# Substitutions in a nanobody against an SH3 domain-containing protein

The starting design was a 126-residue nanobody that met its target, an SH3 domain-containing protein from Actinomycetes, with both framework and CDR residues.

Target: MAVGEINESSESNGAAEAAGSGEAQQPAALSVQSAGTIYYPVAPGVQVNVRRGPNTGSQIVKVLGENSRVAIRCQTRGETVSGPYGTTDVWDSIAPGQYVSDAYVKTGSDGFVAIRCS

Starting design: QVQLQESGGGLVQAGGSLRLSCAASGNIFRINSMGWYRQAPGKERELVASIRSSGSTNYADSVKGRFTISRDNAKNTVYLQMNSLKPEDTAVYYCAAEVPGPPGILGGPRENPLYWGQGTQVTVSS

The two are predicted to dock like this:
């Protein structure tokens, strides 16, 4: 019976043990960590503030220029903000300690498009 | 409207000092905070220092211990004392005021705009 083809997922048992001494030694895997990063445009024609926290009471730490695009690291709920793309309590973390209201980021969705921040 | 006028930029050698001034005029009673942002060519405009109407201050990590923001309420003016200047401090420095806006025409809460001065060049030579 030729059911042995499922053994192709044969879990190459030897490869797992090599990981014990040299895991993360696969350069191709490491080189693709940032590959496929999705960048979203910010709202044109308006000022887009980057805040220290997910609220408008926190410090503005920088202002994104017109035509900026951002990568969303994670998303969290915070203060409800109205902007060009709707009213939402979702905030996009674009770097540690840097948050933009999702109301100013063109994700094509009012829901989450990235993992939640912890 | 709030109008902001910067002064005090210029060329200085590394290790030197400069003091920037920003005078606010117009509808100044609505200002929540004033501060300084800087922009080097090809970079985003980033916070240097801010002072809220309450008196609390905030500094970028890169300038803590070297720069001091202060306010003269009688003149509606904020100052940035910049000591121990480094070549990497070279940028256009913008005074900014955060003014809470009324609710937007869509009826919901909106982000607060920053009002900007024209910018003043600071150049630190090695």

The binder's framework residues Arg45 and Leu47 made backbone hydrogen bonds to the target's Val63 and Val61, and its Glu44 formed a salt bridge with the target's Lys62. CDR2 touched the target's Gln59, while CDR3 reached its Asn49, Arg51 and Ser82.

All structures and binding effects here are model predictions, not experimental findings. Numbering is sequential along each chain. Substituted residues belong to the binder, and the partners they touch belong to the target. Each design was built on and compared with the best so far, the incumbent.

## Asn32Lys + Asn58Tyr

Asn32 in CDR1 had no steady contact, and Asn58 in CDR2 rested on Gln59. The takeaway for this pair was that predicted binding improved, making it the incumbent.

Lys32 hydrogen-bonded to the Thr56 backbone. Tyr58 packed against Gln59 and the target's Arg52, also hydrogen-bonding to the latter. The binder's own Arg52 gained a bond to the Gly57 backbone. Longer reach may have helped, though neither substitution was tested alone.

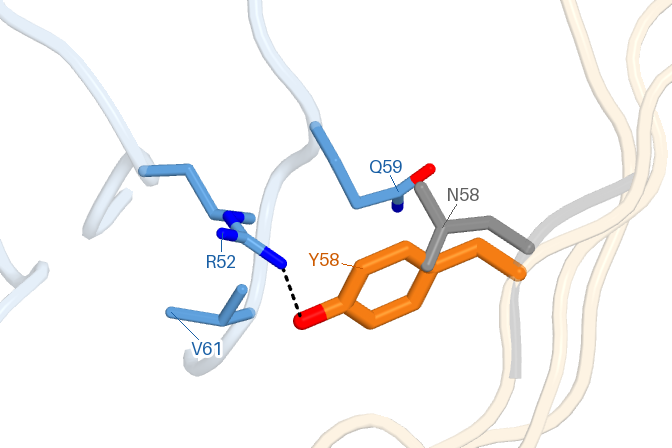
Asn58Tyr, with the old side chain gray, the new one orange, and target Arg52, Gln59 and Val61 blue. Here and below, any dashes link polar atoms that lie close in one sampled model; some don't hold up in repeat predictions, and the text doesn't count them.

## Tyr58Leu + Glu111Ile + Asn112Tyr

Tyr58 touched target Arg52 and Gln59. In CDR3, Glu111 formed a salt bridge with Arg51, hydrogen-bonded to Asn49 and packed against Thr56 and Tyr104, while Asn112 made a backbone hydrogen bond with Asn49. Binding under these substitutions was predicted to be severely impaired.

No reliable pose emerged. Losing the glutamate's charge is one plausible cause.

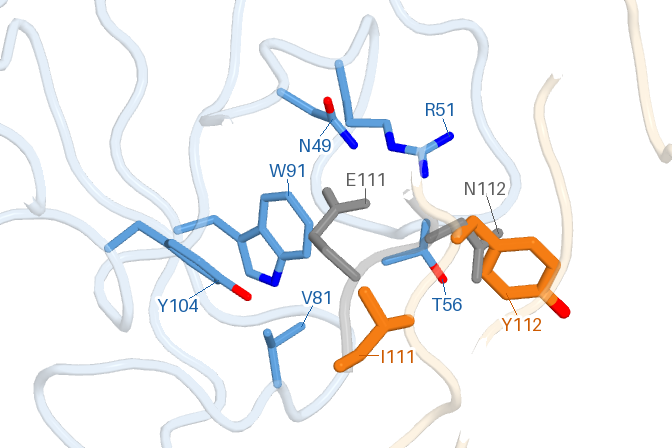
Glu111Ile + Asn112Tyr laid onto the incumbent's pose, near target Asn49, Arg51 and Tyr104.

## Tyr58Leu + Pro109Leu

Tyr58 hydrogen-bonded to target Arg52; Pro109 in CDR3 lay against Thr80 and paired backbones with Ser82. This variant was predicted to bind far less strongly than the incumbent.

Leu58 touched only Gln59. Leu109 packed against Glu79 and paired backbones with Thr80 and Ser82. These contacts hardly explain so large a loss.

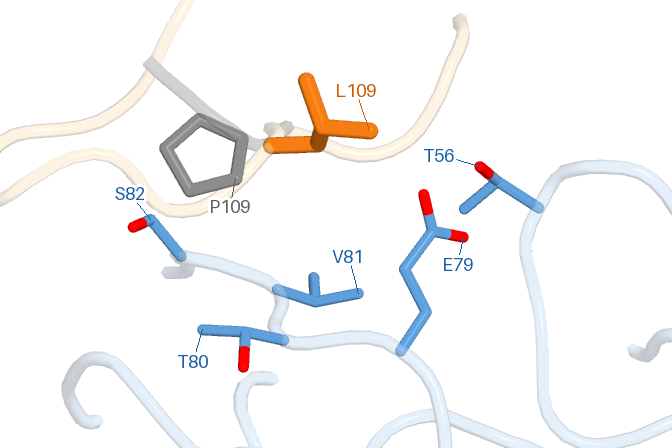
Pro109Leu beside target Glu79, Thr80 and Ser82.

## Ser50Tyr

Ser50 in CDR2 hydrogen-bonded to Gln59. The takeaway here was that modelled binding deteriorated sharply.

Tyr50 packed against Gln59 without that bond. The binder also lost Tyr37's packing on Ile60, Leu47's on Gln59, and Arg45's backbone bond to Val63. The large ring probably pushed the framework away from the target strand.

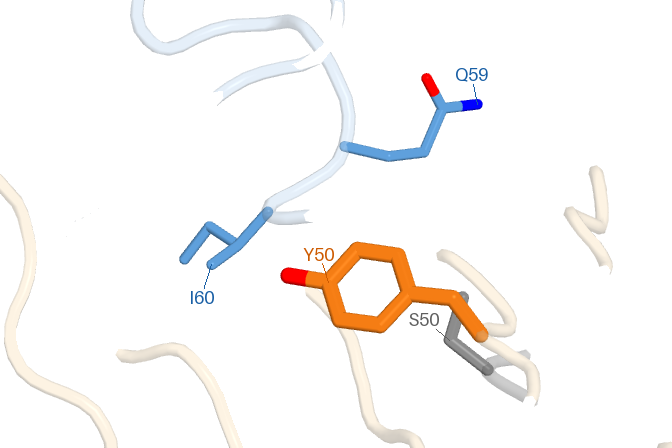
Ser50Tyr beside target Gln59 and Ile60.

## Ser50Leu + Glu98Asp

Ser50 bonded to Gln59, while Glu98 in CDR3 formed a salt bridge with Arg51 and packed against Ile60. Predicted binding under this pair was greatly impaired.

The complex could not be placed confidently. Leucine lacks a hydroxyl and aspartate is one carbon shorter than glutamate, so either polar contact may have suffered.

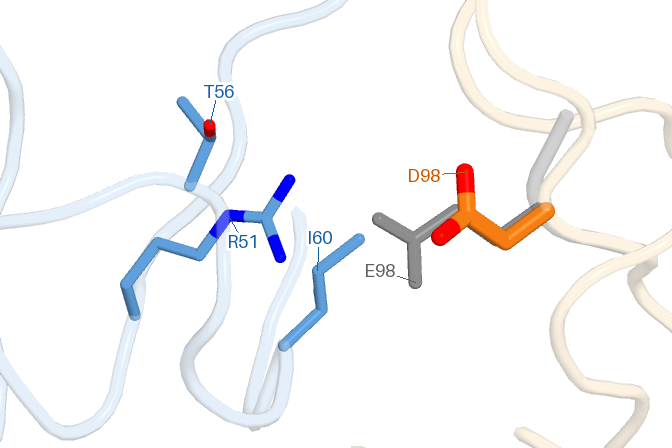
Glu98Asp laid onto the incumbent's pose, near target Arg51, Thr56 and Ile60.

## Leu114Ser

Leu114 in CDR3 packed against Gln47 and Ile60. The variant was expected to bind much more weakly than the incumbent.

Its pose was uncertain. A small polar side chain probably could not replace leucine's nonpolar cover over Ile60.

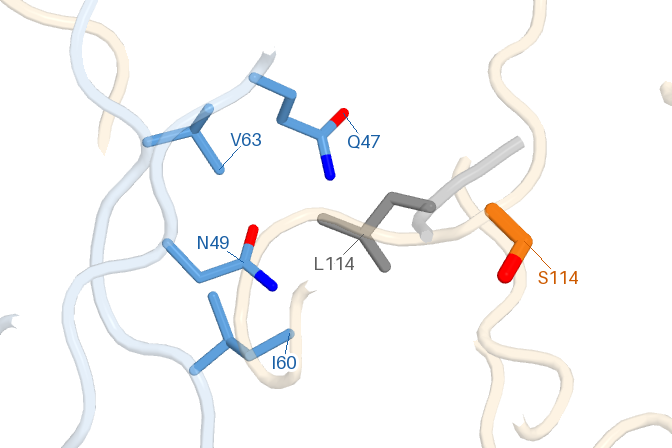
Leu114Ser laid onto the incumbent's pose, near target Gln47, Ile60 and Val63.

## Ser50Thr + Tyr58Ser

Both old residues touched Gln59, and Tyr58 also reached target Arg52. The takeaway was that computed binding deteriorated.

Thr50 and Ser58 each hydrogen-bonded to Gln59, but position 58 lost its packing and its bond to target Arg52, and binder Glu44 lost contact with Leu64. Keeping hydroxyls apparently did not make up for this.

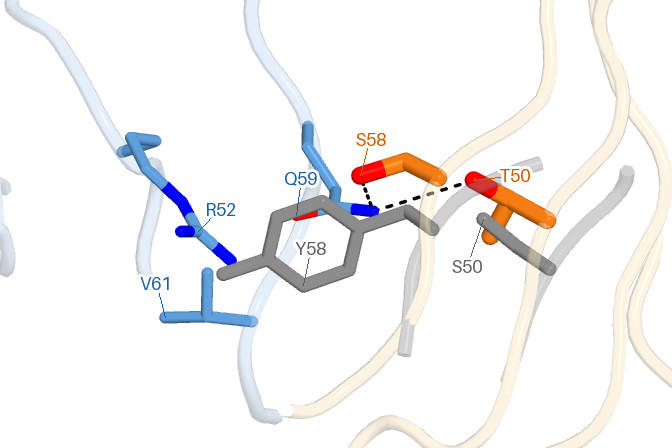
Ser50Thr + Tyr58Ser beside target Arg52, Gln59 and Val61.

## Glu111Phe + Asn112Arg + Leu114Ala

Glu111 engaged Arg51 and Asn49, Asn112 bonded to Asn49, and Leu114 covered Gln47 and Ile60. Binding under this trio was predicted to be heavily impaired.

No dependable pose was found. Removing an acid, adding positive charge near Arg51 and shrinking the leucine could each have contributed.

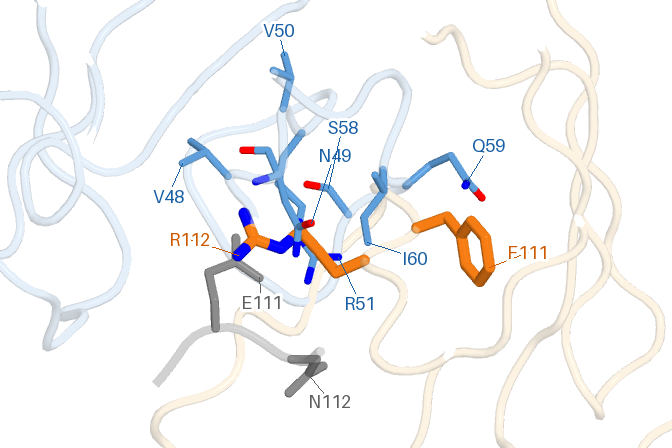
Glu111Phe + Asn112Arg laid onto the incumbent's pose, near target Asn49, Arg51 and Ile60.

## Glu98Tyr

Glu98 paired with Arg51 and lay against Ile60. The variant was predicted to bind far less strongly than the incumbent.

The binding mode became uncertain. Tyrosine is bulkier and uncharged, and with the earlier aspartate design this suggests that both charge and length mattered here.

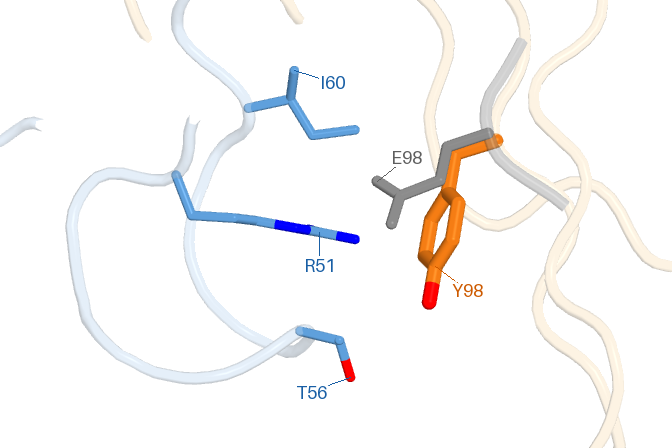
Glu98Tyr laid onto the incumbent's pose, near target Arg51, Thr56 and Ile60.

## Arg52Gln

The binder's Arg52, in CDR2, hydrogen-bonded to the Gly57 backbone. The takeaway was that predicted binding held about steady, and the incumbent stayed.

Gln52 made no lasting contact, and binder Tyr37 lost its bond to the Ile60 backbone. The arginine's hydrogen bond therefore seemed dispensable.

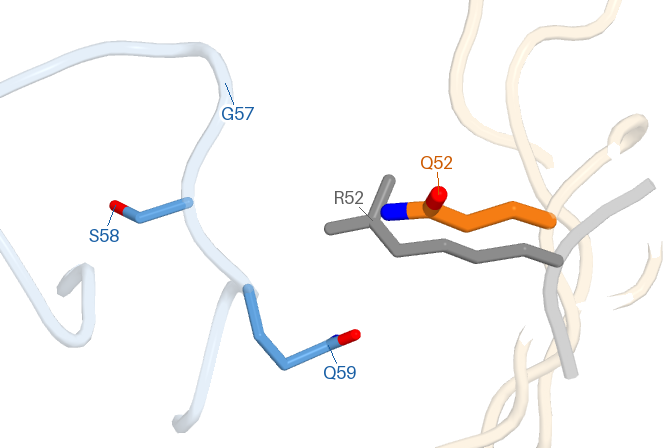
Arg52Gln beside target Gly57, Ser58 and Gln59.

## Pro109Lys + Glu111Leu

Pro109 touched Thr80 and Ser82, and Glu111 engaged Asn49 and Arg51. Modelled binding under this pair was severely impaired.

No pose could be trusted. Adding a base while removing an acid probably made the loop a poorer partner for Arg51.

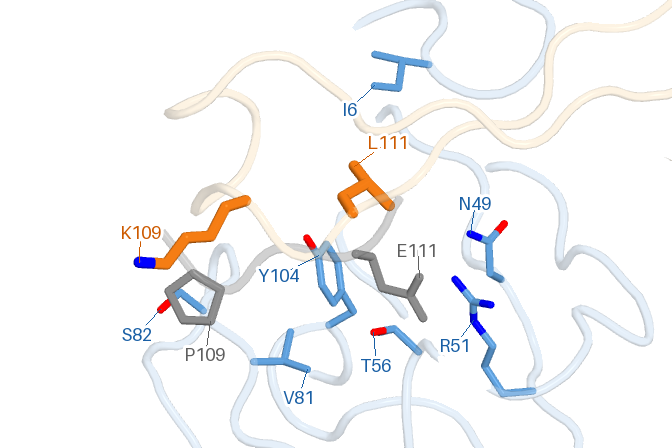
Pro109Lys + Glu111Leu near target Asn49, Arg51, Ser82 and Tyr104.

## Arg52Glu + Tyr58Asn + Pro109Asp

Binder Arg52 bonded to Gly57, Tyr58 touched target Arg52 and Gln59, and Pro109 met Thr80 and Ser82. The variant was predicted to bind more strongly than the incumbent, and replaced it.

Glu52 had no steady partner. The restored Asn58 packed against and hydrogen-bonded to Gln59, to which binder Tyr37 also gained a bond. Asp109 kept only the backbone bond to Ser82. Extra negative charge may have suited the target's nearby arginines, but no new salt bridge appeared and the individual contributions remain unknown.

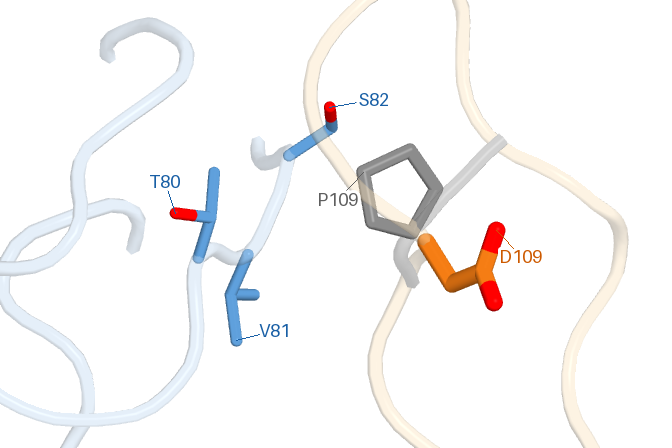
Pro109Asp beside target Thr80, Val81 and Ser82.

## Tyr59His + Leu106Val + Glu111Val

Tyr59 in CDR2 had no steady contact, Leu106 in CDR3 grazed Thr87, and Glu111 engaged Asn49 and Arg51. The takeaway was that computed binding deteriorated greatly.

His59 remained unengaged, Val106 brushed Ser82, and Val111 packed against Val46 and Tyr104. Binder Asp109 switched to Asn49, Arg51 and Tyr104, and both it and binder Arg110 lost Ser82. The loop apparently shifted to replace the missing acid, giving up its other hold.

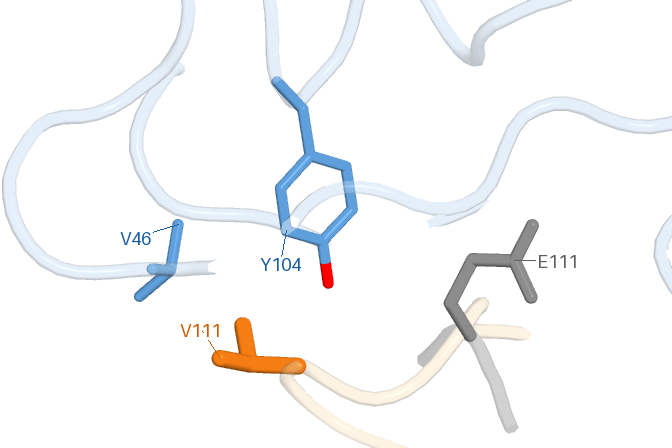
Glu111Val near target Val46 and Tyr104, with the old binder laid onto the new pose.

## Arg110Tyr

Arg110 in CDR3 packed against Ser82. Binding under Arg110Tyr was predicted to be improved, and this design became the incumbent.

Tyr110 covered both Ser82 and Gly83. Glycine leaves its backbone exposed, which probably suited a flat ring. Removing a positive charge may also have helped.

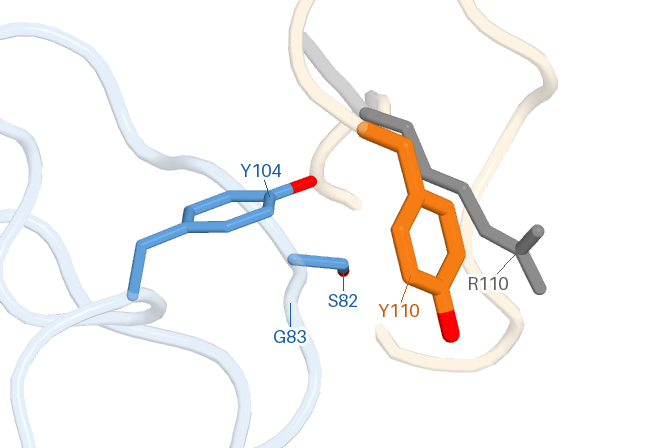
Arg110Tyr beside target Ser82, Gly83 and Tyr104.

## Gly104His + Pro113Gly + Leu114Tyr

In CDR3, Gly104 skimmed Ser82, Pro113 grazed Gln47, and Leu114 packed against Gln47 and Ile60. The variant was expected to bind far more weakly than the incumbent.

Its placement was unreliable. Tyrosine may have overfilled the leucine's site, or the glycine and proline changes may have reshaped the loop.

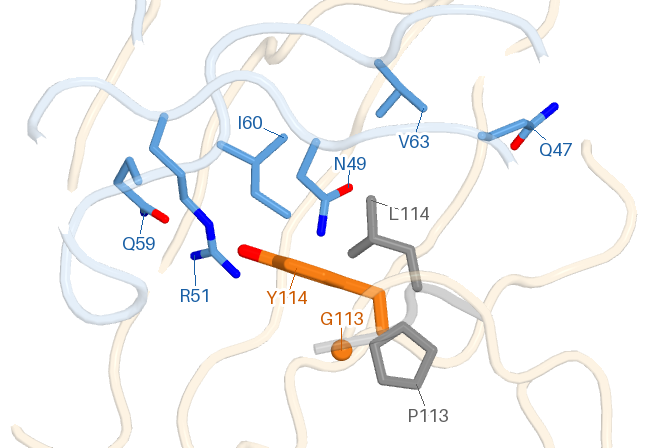
Pro113Gly + Leu114Tyr near target Gln47, Ile60 and Val63.

## Gly104Gln + Leu106Tyr + Tyr110Arg

Gly104 and Leu106 lightly touched Ser82 and Thr87 respectively, while Tyr110 covered Ser82 and Gly83. The takeaway was that predicted binding deteriorated.

Gln104 and Tyr106 found no steady partners, and Arg110 touched only Ser82, although binder Lys32 regained its bond to the Thr56 backbone. Losing the ring's cover of Gly83 was a likely contributor.

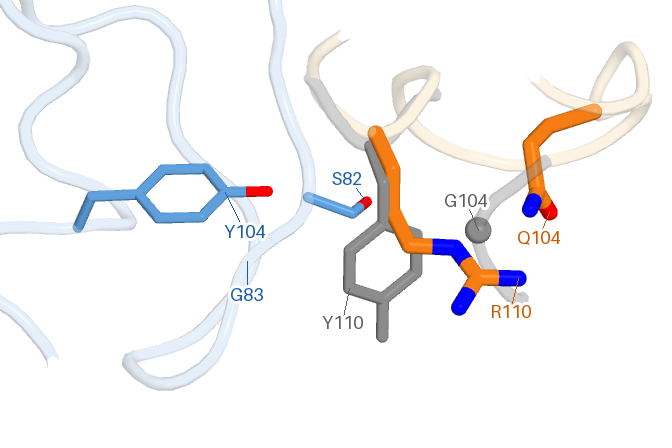
Gly104Gln + Tyr110Arg near target Ser82, Gly83 and Tyr104.

## Gly104Leu + Asp109Ile

Gly104 brushed Ser82, and Asp109 paired backbones with it. Modelled binding under this pair was impaired.

Leu104 made no steady contact, and Ile109 kept the backbone bond. The contacts explain little; lost charge or glycine flexibility might have mattered.

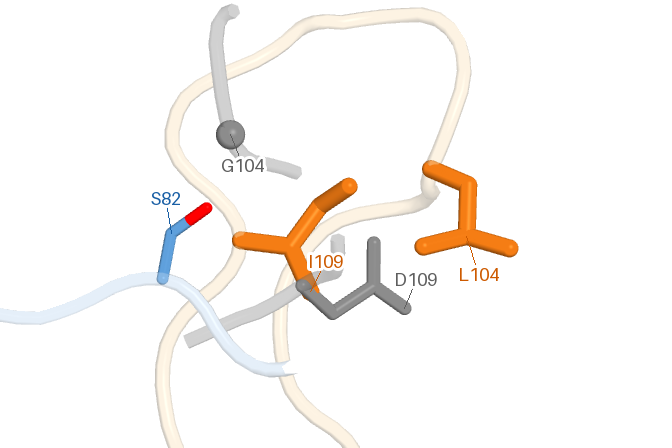
Gly104Leu + Asp109Ile near target Ser82.

## Asp109Ala + Tyr110Leu + Leu114Gly

Asp109 bonded to Ser82, Tyr110 covered Ser82 and Gly83, and Leu114 lay against Gln47 and Ile60. The variant was predicted to bind much less strongly than the incumbent.

No credible pose resulted. Stripping away the leucine at 114 may have been enough, given the serine result, although the other substitutions could have contributed.

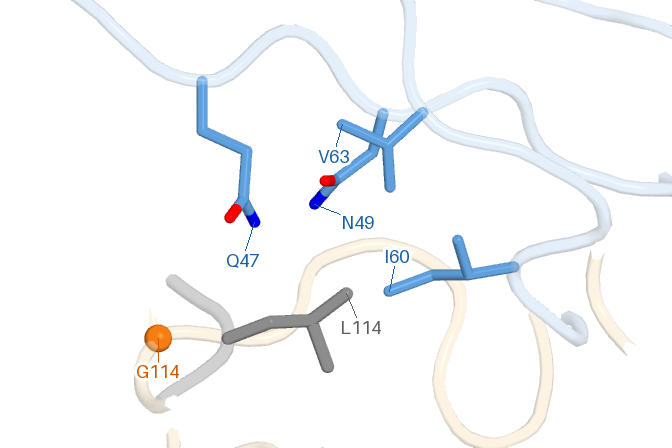
Leu114Gly laid onto the incumbent's pose, near target Gln47, Ile60 and Val63.

## The final design

The best design carried Asn32Lys + Arg52Glu + Pro109Asp + Arg110Tyr, with position 58 back at asparagine. It had a confidently modelled interface and was predicted to bind far better than the start.

Final design: QVQLQESGGGLVQAGGSLRLSCAASGNIFRIKSMGWYRQAPGKERELVASIESSGSTNYADSVKGRFTISRDNAKNTVYLQMNSLKPEDTAVYYCAAEVPGPPGILGGDYENPLYWGQGTQVTVSS

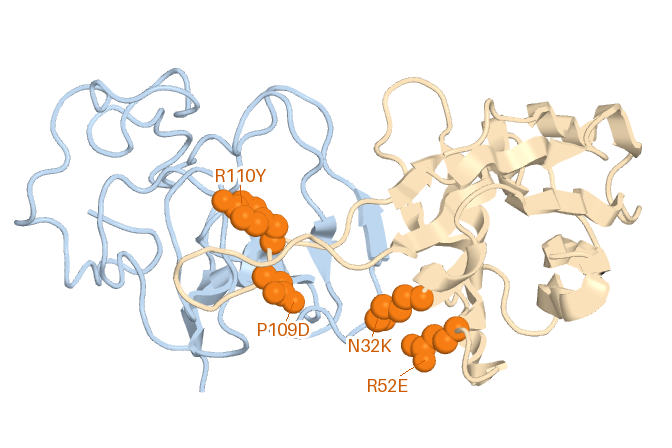
The whole final complex, with the target pale blue, the binder pale orange, and side chains that differ from the start as orange spheres.

## What this target wants

The predictions favored keeping the binder's framework against the target's Val61–Val63 strand, with small, polar Ser50 and Asn58 meeting Gln59. Tyr37, Glu44 and Trp116 also contacted the target, but were never varied.

In CDR3, they favored glutamates at 98 and 111 for the target's Arg51, leucine at 114 over its Ile60, and tyrosine at 110 across its Ser82 and Gly83. Binder position 109 held Ser82 through its backbone, and the best design had aspartate there. Position 52 needed no direct contact. The binder's Lys32 ended near the like-charged target Arg51, so its value remained uncertain.

The predictions disfavored bulk at binder position 50 and every replacement tried for Glu98 or Leu114. They also disfavored hydrophobic residues at 111, though these were only tested alongside other substitutions.